# Fitting a minibinder to lumazine synthase

The surface this binder covers, on 6,7-dimethyl-8-ribityllumazine synthase from Candidatus Peregrinibacteria, has an oily centre of phenylalanine and leucine, bordered by charged and polar groups.

Target sequence: MRTTPPSTDLPNADPAWRIGIVYATYYKEEIAGLVDAATATLREAGVLEANVTLHPAPGSFEVPLIGRALADAKAVDALIGFGIIVQGETKHADLLATESARGIMDVQMRFGLPFAFEILHVHHLDQARERSVGPGSKGREAAYAVLHSLKELQRIRTM

Starting minibinder, 63 residues: SFEEEMATFFDSLVNFDPSDSDAAKFFVGSLKRISEVDPDFAEEVYNRMSPKSQKVYDELKNQ

The two are predicted to dock like this:
Amino acid sequence: MRTTPPSTDLPNADPAWRIGIVYATYYKEEIAGLVDAATATLREAGVLEANVTLHPAPGSFEVPLIGRALADAKAVDALIGFGIIVQGETKHADLLATESARGIMDVQMRFGLPFAFEILHVHHLDQARERSVGPGSKGREAAYAVLHSLKELQRIRTM
Amino acid sequence: SFEEEMATFFDSLVNFDPSDSDAAKFFVGSLKRISEVDPDFAEEVYNRMSPKSQKVYDELKNQ
Repeated sequence: MRTTPPSTDLPNADPAWRIGIVYATYYKEEIAGLVDAATATLREAGVLEANVTLHPAPGSFEVPLIGRALADAKAVDALIGFGIIVQGETKHADLLATESARGIMDVQMRFGLPFAFEILHVHHLDQARERSVGPGSKGREAAYAVLHSLKELQRIRTM
Repeated sequence: SFEEEMATFFDSLVNFDPSDSDAAKFFVGSLKRISEVDPDFAEEVYNRMSPKSQKVYDELKNQ
């Protein structure tokens, strides 16, 4: 049977890597799709299930706050952030999306650890669903980014 | 819902911990940028902040 090969550039993880997944709680089914794809990808790479922890946030704007708390406590080696924002009639959704991403970047740079994220800002929930549930889930890409970043940082630190 | 998610965002801006200097820098920076796009929204946030948070905002916004 011909199958699409698994990604051969998915790095072999250090099983001891501790990955915190911080997720906003609006649009729970779609968020669960992102989280499921990320955890499956981390397990495929060799991260121990016990070393992947899940952390709810009230909304996308709290993702960087909770991620900062985990990094400050030295509880994680890397972070993944998920949120979904469906555009309404006001400009506030754009502000929420932009400022959440800034906060995530600030945490990553302050602590020198990977903080991959998918804050999906869409006009219709179906668009978020297409990117969150099933084989097209962006959760895999977030995990892939975090794994590659961790692998390169590990290489740098042990040269 | 959209309205609930935006209310959560508003409440986070209003209720940041002014004694946590890293959180204060983040929230004040966000509110400063928001005031350039939607000054009425930013003013409503500011007027609902505690006096301590207002003082922290006033001190930090010029950095």

The binder's first two helices lie across target F61, L95 and L96, while the loop between them reaches target R68. Each candidate makes substitutions in the incumbent, the best design so far. However plausible they look, the structures and binding effects described here are computed, not measured.

## The first helix and the hydrophobic centre

What does E5S/L13Y do to the first helix? Predicted binding becomes far weaker. Binder E5 originally rests against target Y26, I85 and L96, and binder L13 against target F61. Shortening one and enlarging the other may spoil the fit, but the candidate has no reliable pose to show which matters.

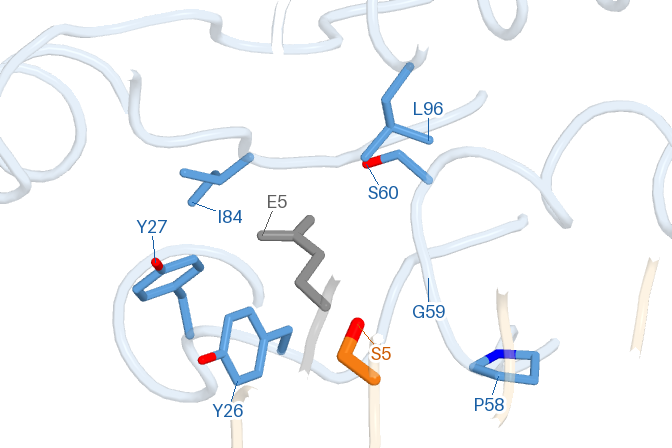
Binder E5S near target Y26, S60 and L96, with the old side chain gray, the new one orange and target residues blue. In every panel, a dashed line is a polar contact in that particular model; only those that persist from model to model count as bonds in the text.

Does E4Q, which removes a charge from the same helix, make a difference? It scores about level with the starting design, which stays. Either side chain lies against target Y26, and the backbone hydrogen bond persists, so the charge appears unimportant.

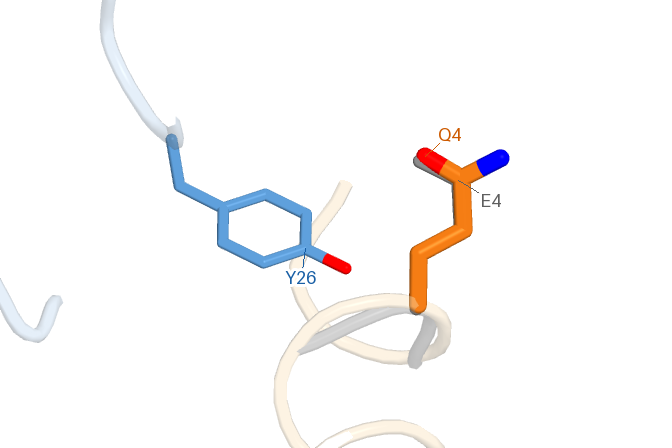
Binder E4Q beside target Y26.

How about F2S, at the tip of the helix? The modelled interaction gets much weaker. The binder's ring lies against target Q87 and G88, whereas serine only grazes target T90. The binder shifts and its E4 loses target Y26, suggesting that a substantial side chain at the tip helps seat the helix.

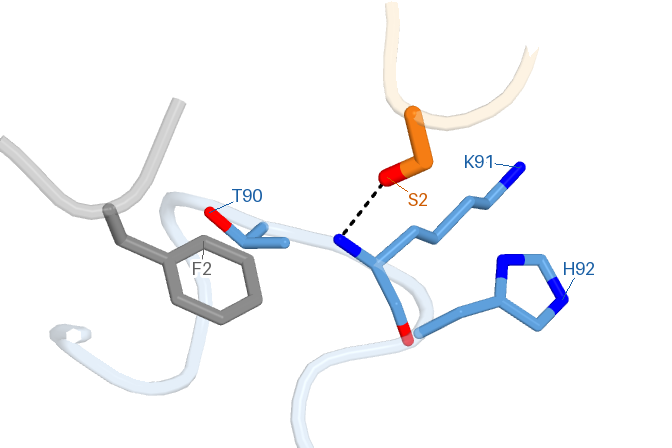
Binder F2S near target T90, K91 and H92, with the old binder laid onto the new pose.

What happens when F9M/F27M replaces a ring in each of the first two helices? Predicted binding is stronger, and this candidate becomes the incumbent. Both methionines still touch target F61, and M9 keeps target L96 while giving up L95. Binder E5 also gains a hydrogen bond to the backbone of target S60. Flexible hydrophobic chains may let the helices settle better, though neither substitution can be credited alone.

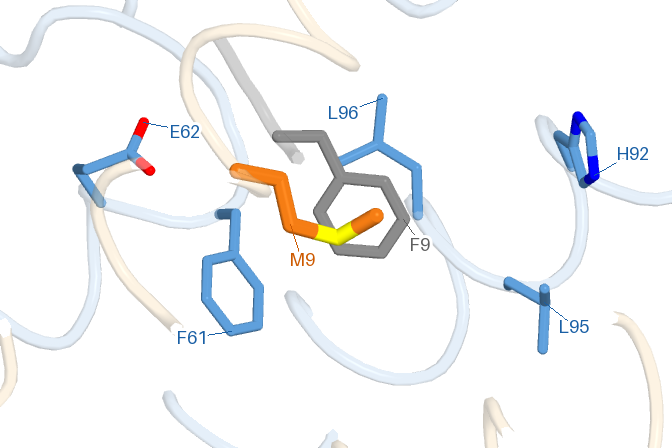
Binder F9M among target F61, L95 and L96.

## The charged rim and the neighbouring helix

How does L13V/D22R fare? It scores far below the incumbent, with no dependable placement on the target. Valine shortens a side chain that touches target F61. Arginine replaces the second helix's salt bridge to target R110 with a like charge. Either could be costly.

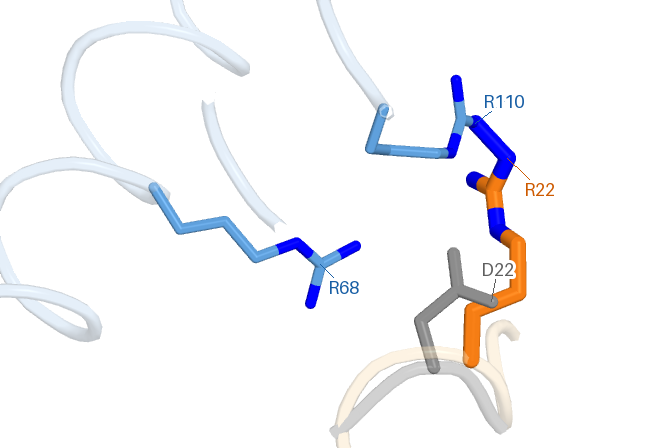
Binder D22R near target R68 and R110.

What if D20Q/D38Q turns two loop acids into longer, neutral amides? Predicted binding is much weaker. In the incumbent, binder D20 forms a salt bridge with target R68, and binder D38 hydrogen-bonds to target H92. These links may secure the edges, but the candidate's pose is too uncertain to tell.

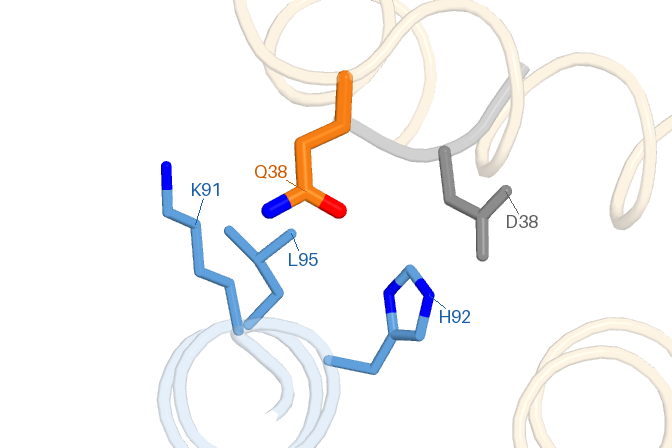
Binder D38Q near target K91, H92 and L95.

Where does M9F/D20N land? Far below the incumbent, which stays. The restored ring regains target L95, while binder N20 loses the salt bridge to target R68 and binder E5 loses its bond to the target S60 backbone. Both the rigid ring and the missing charge are plausible causes.

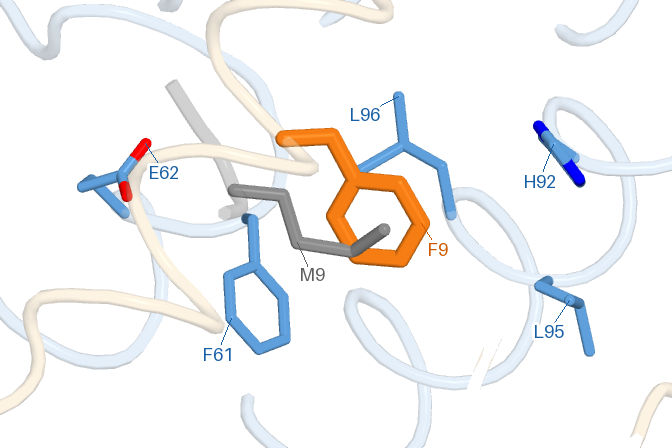
Binder M9F among target F61, L95 and L96.

## Along the face of the first helix

What does F2L do at the tip? The modelled interaction gets stronger, and leucine is carried forward. It keeps the ring's contacts with target H92 and A93 but lets go of I85. The contacts alone don't explain the gain. Taken with the serine result, it suggests that the site wants hydrophobic bulk without needing a ring.

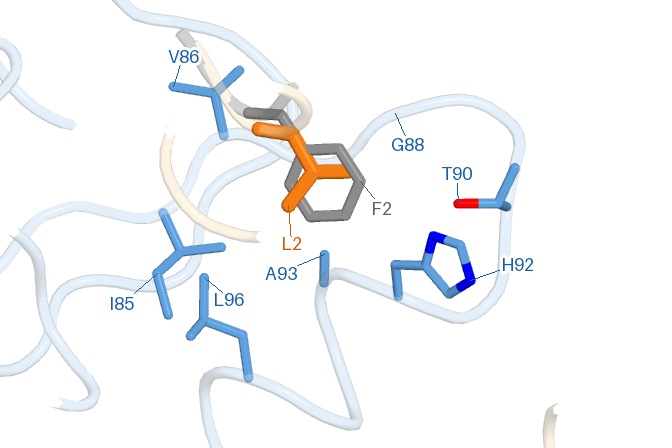
Binder F2L near target I85, H92 and A93.

Does removing a methyl group with T8S matter? Predicted binding is essentially unchanged, so the incumbent keeps threonine. The binder trades packing against target P58 for a hydrogen bond to target E62, apparently an even exchange.

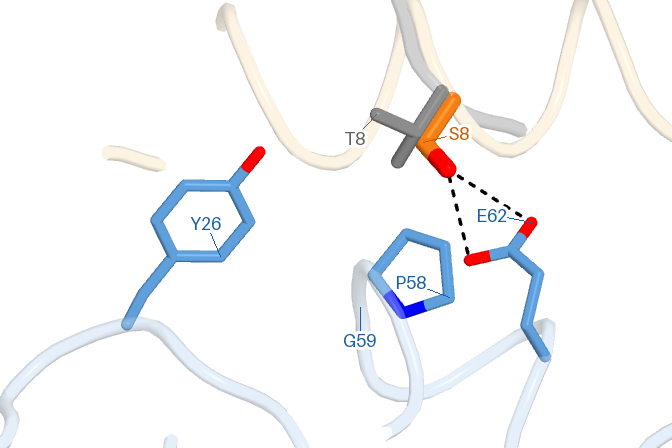
Binder T8S near target P58 and E62.

What comes of enlarging two side chains with L13W/D20E? The candidate scores far below the incumbent. Tryptophan sits against target P64 and L65 instead of F61, and glutamate fails to hold target R68 despite keeping the negative charge. The binder shifts, taking its E4 and E5 off target Y26. The extra size at either site may be incompatible with the earlier seating.

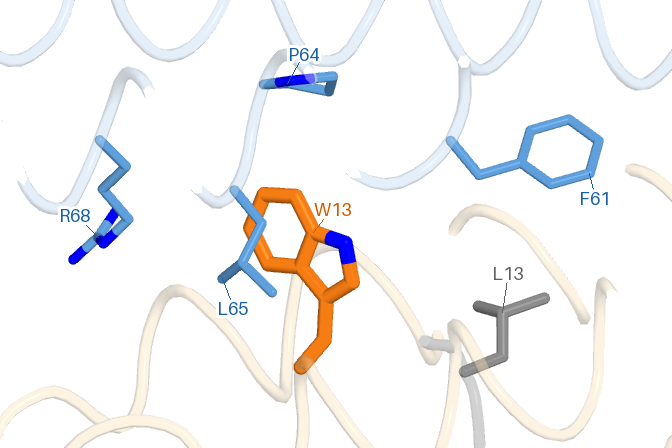
Binder L13W near target F61, P64 and L65, with the old binder laid onto the new pose.

And E5Q/T8S, on neighbouring turns of the helix? Predicted binding is stronger, and both substitutions enter the incumbent. Binder Q5 keeps the contacts with target Y26 and L96 and the hydrogen bonds to S60, adding contact with G59 and a hydrogen bond to the I84 backbone. Binder S8 again bonds to target E62.

Since T8S alone makes little difference, Q5 probably drives the gain, perhaps with help from serine. Its amide can donate a hydrogen bond to a backbone carbonyl, which a charged glutamate cannot.

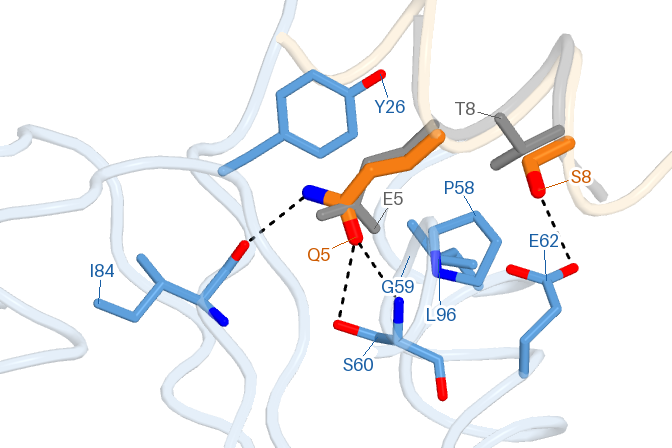
Binder E5Q/T8S near target Y26, S60, E62 and I84.

What happens when M9E introduces an acid mid-helix? The modelled interaction becomes far weaker. Methionine lies against target F61 and L96, but glutamate ends up by target T90 in a shifted pose, and binder L2 loses target H92 and A93. The likely reason is the cost of burying a charge on an oily patch.

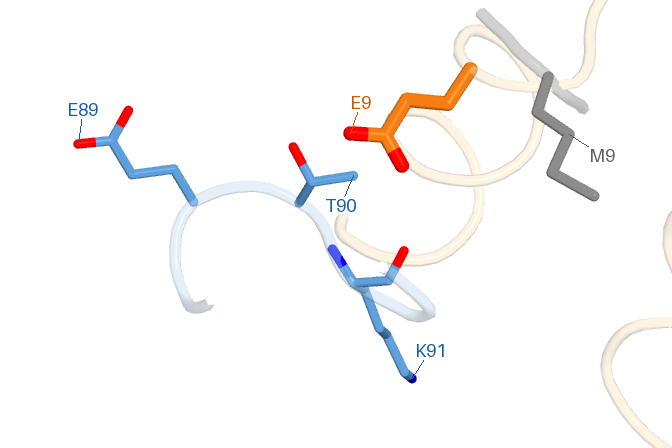
Binder M9E near target E89, T90 and K91, with the old binder laid onto the new pose.

## Both helices around target F61

How does S30I fare in the second helix? It scores far below the incumbent. Serine hydrogen-bonds to target E99, while isoleucine touches E99 and F61 but cannot make that bond. Binder F26 also loses target F61, and binder V37 loses target L95. The branched side chain may crowd its neighbours as well as removing a polar link.

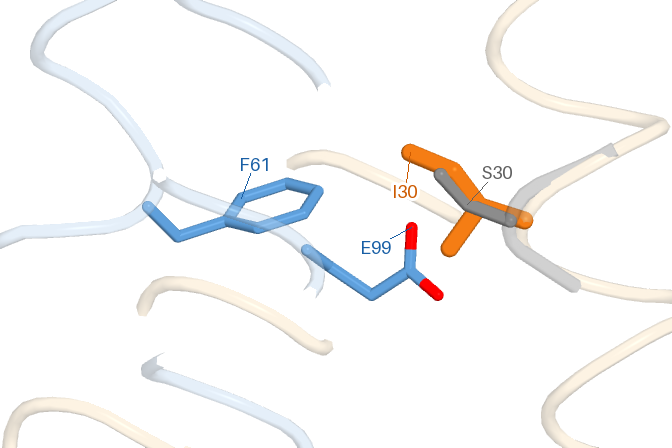
Binder S30I beside target F61 and E99.

What about the polar exchanges S12N/D22S? Predicted binding is weaker. Binder N12 keeps serine's contact with target F61 and hydrogen bond to E62, and now also presses against E62. Binder S22 gives up the salt bridge to target R110 and hydrogen-bonds to R68. These contacts don't reveal which substitution is responsible.

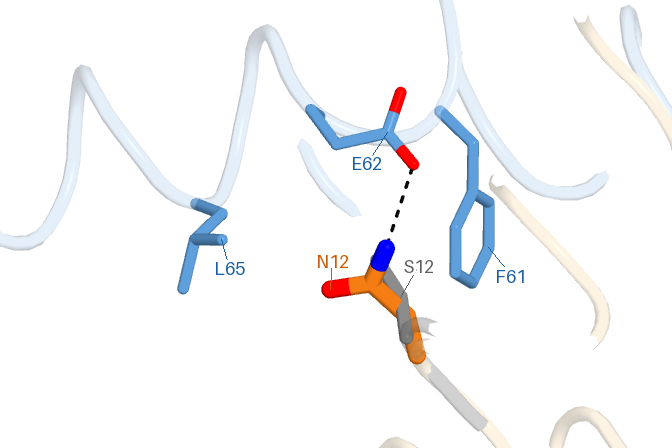
Binder S12N near target F61, E62 and L65.

What is the effect of E4R/L13N? The modelled interaction gets much weaker, and no trustworthy pose emerges. Arginine reverses the charge beside target Y26, and asparagine makes a hydrophobic partner of target F61 polar. Losing leucine is a reasonable suspect, though arginine is not tested alone.

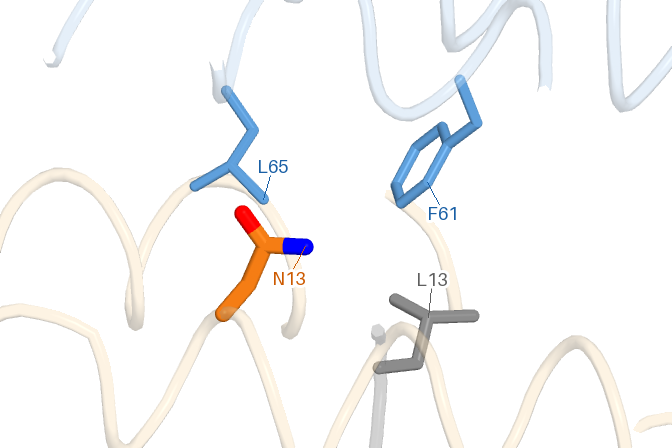
Binder L13N near target F61 and L65, with the variant laid onto the earlier design's pose.

How does the binder respond when E4Q/D22G removes two acids? It scores about the same, and the incumbent stays. Binder Q4 still rests on target Y26, while G22 loses the salt bridge and only brushes target R68 and R110. That bridge therefore looks dispensable, and its loss alone is unlikely to explain the S12N/D22S result.

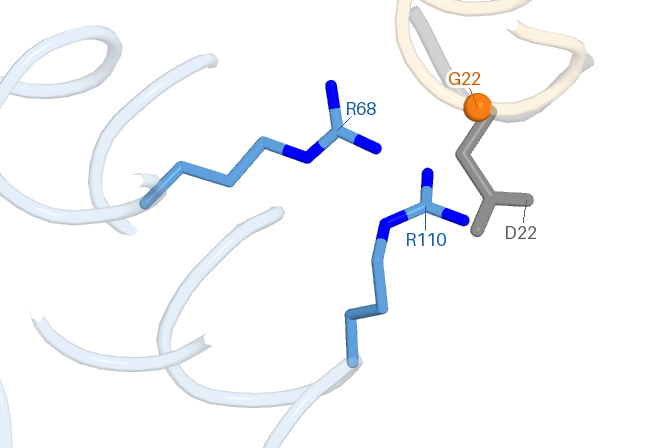
Binder D22G near target R68 and R110.

What does S8N/M9S do to the middle of the first helix? Predicted binding is far weaker. Binder N8 loses the hydrogen bond to target E62, and S9 keeps target L96 but no longer reaches F61. Binder F10 moves onto the hydrophobic patch as L2 and E4 lose contacts. The helix may be rearranging to fill the space methionine leaves, although either substitution could contribute.

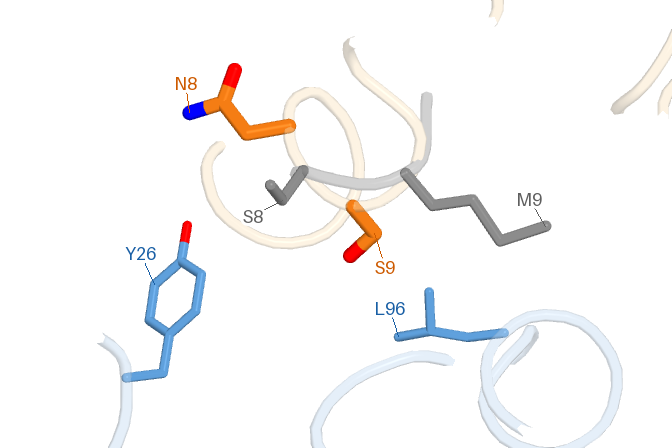
Binder S8N/M9S near target Y26 and L96, with the old binder laid onto the new pose.

## The whole interface

The best design carries F2L/E5Q/T8S/F9M/F27M. It scores far above the starting design, and its interface is predicted with confidence.

Final sequence: SLEEQMASMFDSLVNFDPSDSDAAKFMVGSLKRISEVDPDFAEEVYNRMSPKSQKVYDELKNQ

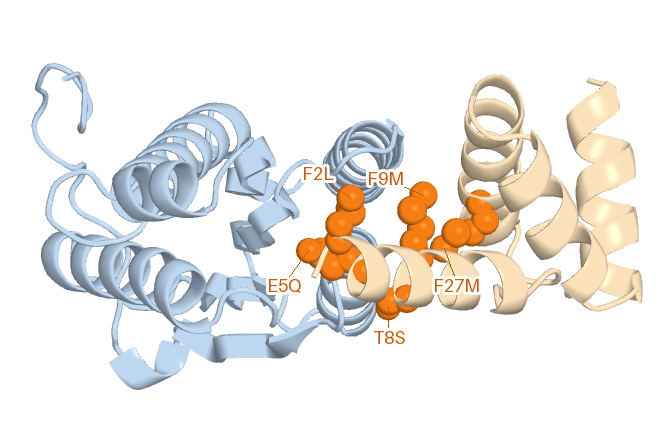
The final complex, with the target pale blue, the binder pale orange and side chains that differ from the start as orange spheres.

The predictions favor a hydrophobic cover for target F61, L95 and L96, supplied by binder M9, L13, F26, M27, I34 and V37. Methionines at 9 and 27 are preferred as a pair over phenylalanines. At binder position 2, leucine suits target H92 and A93.

Around that centre, they favor well-placed polar groups on the binder: glutamine at 5 for the backbone of target S60 and I84, and serine at 30 for target E99. Binder S8 and S12 bond to target E62, though threonine does as well at 8 when compared directly. Binder L13 and D20, the partner of target R68, look worth keeping, with the caveat that they are only ever changed alongside another residue. The acids at binder positions 4 and 22 appear optional.

The predictions argue against a charge at binder position 9, a small polar residue at 2, and hydrophobic bulk at 30. Each of these disturbs contacts well beyond the substituted residue.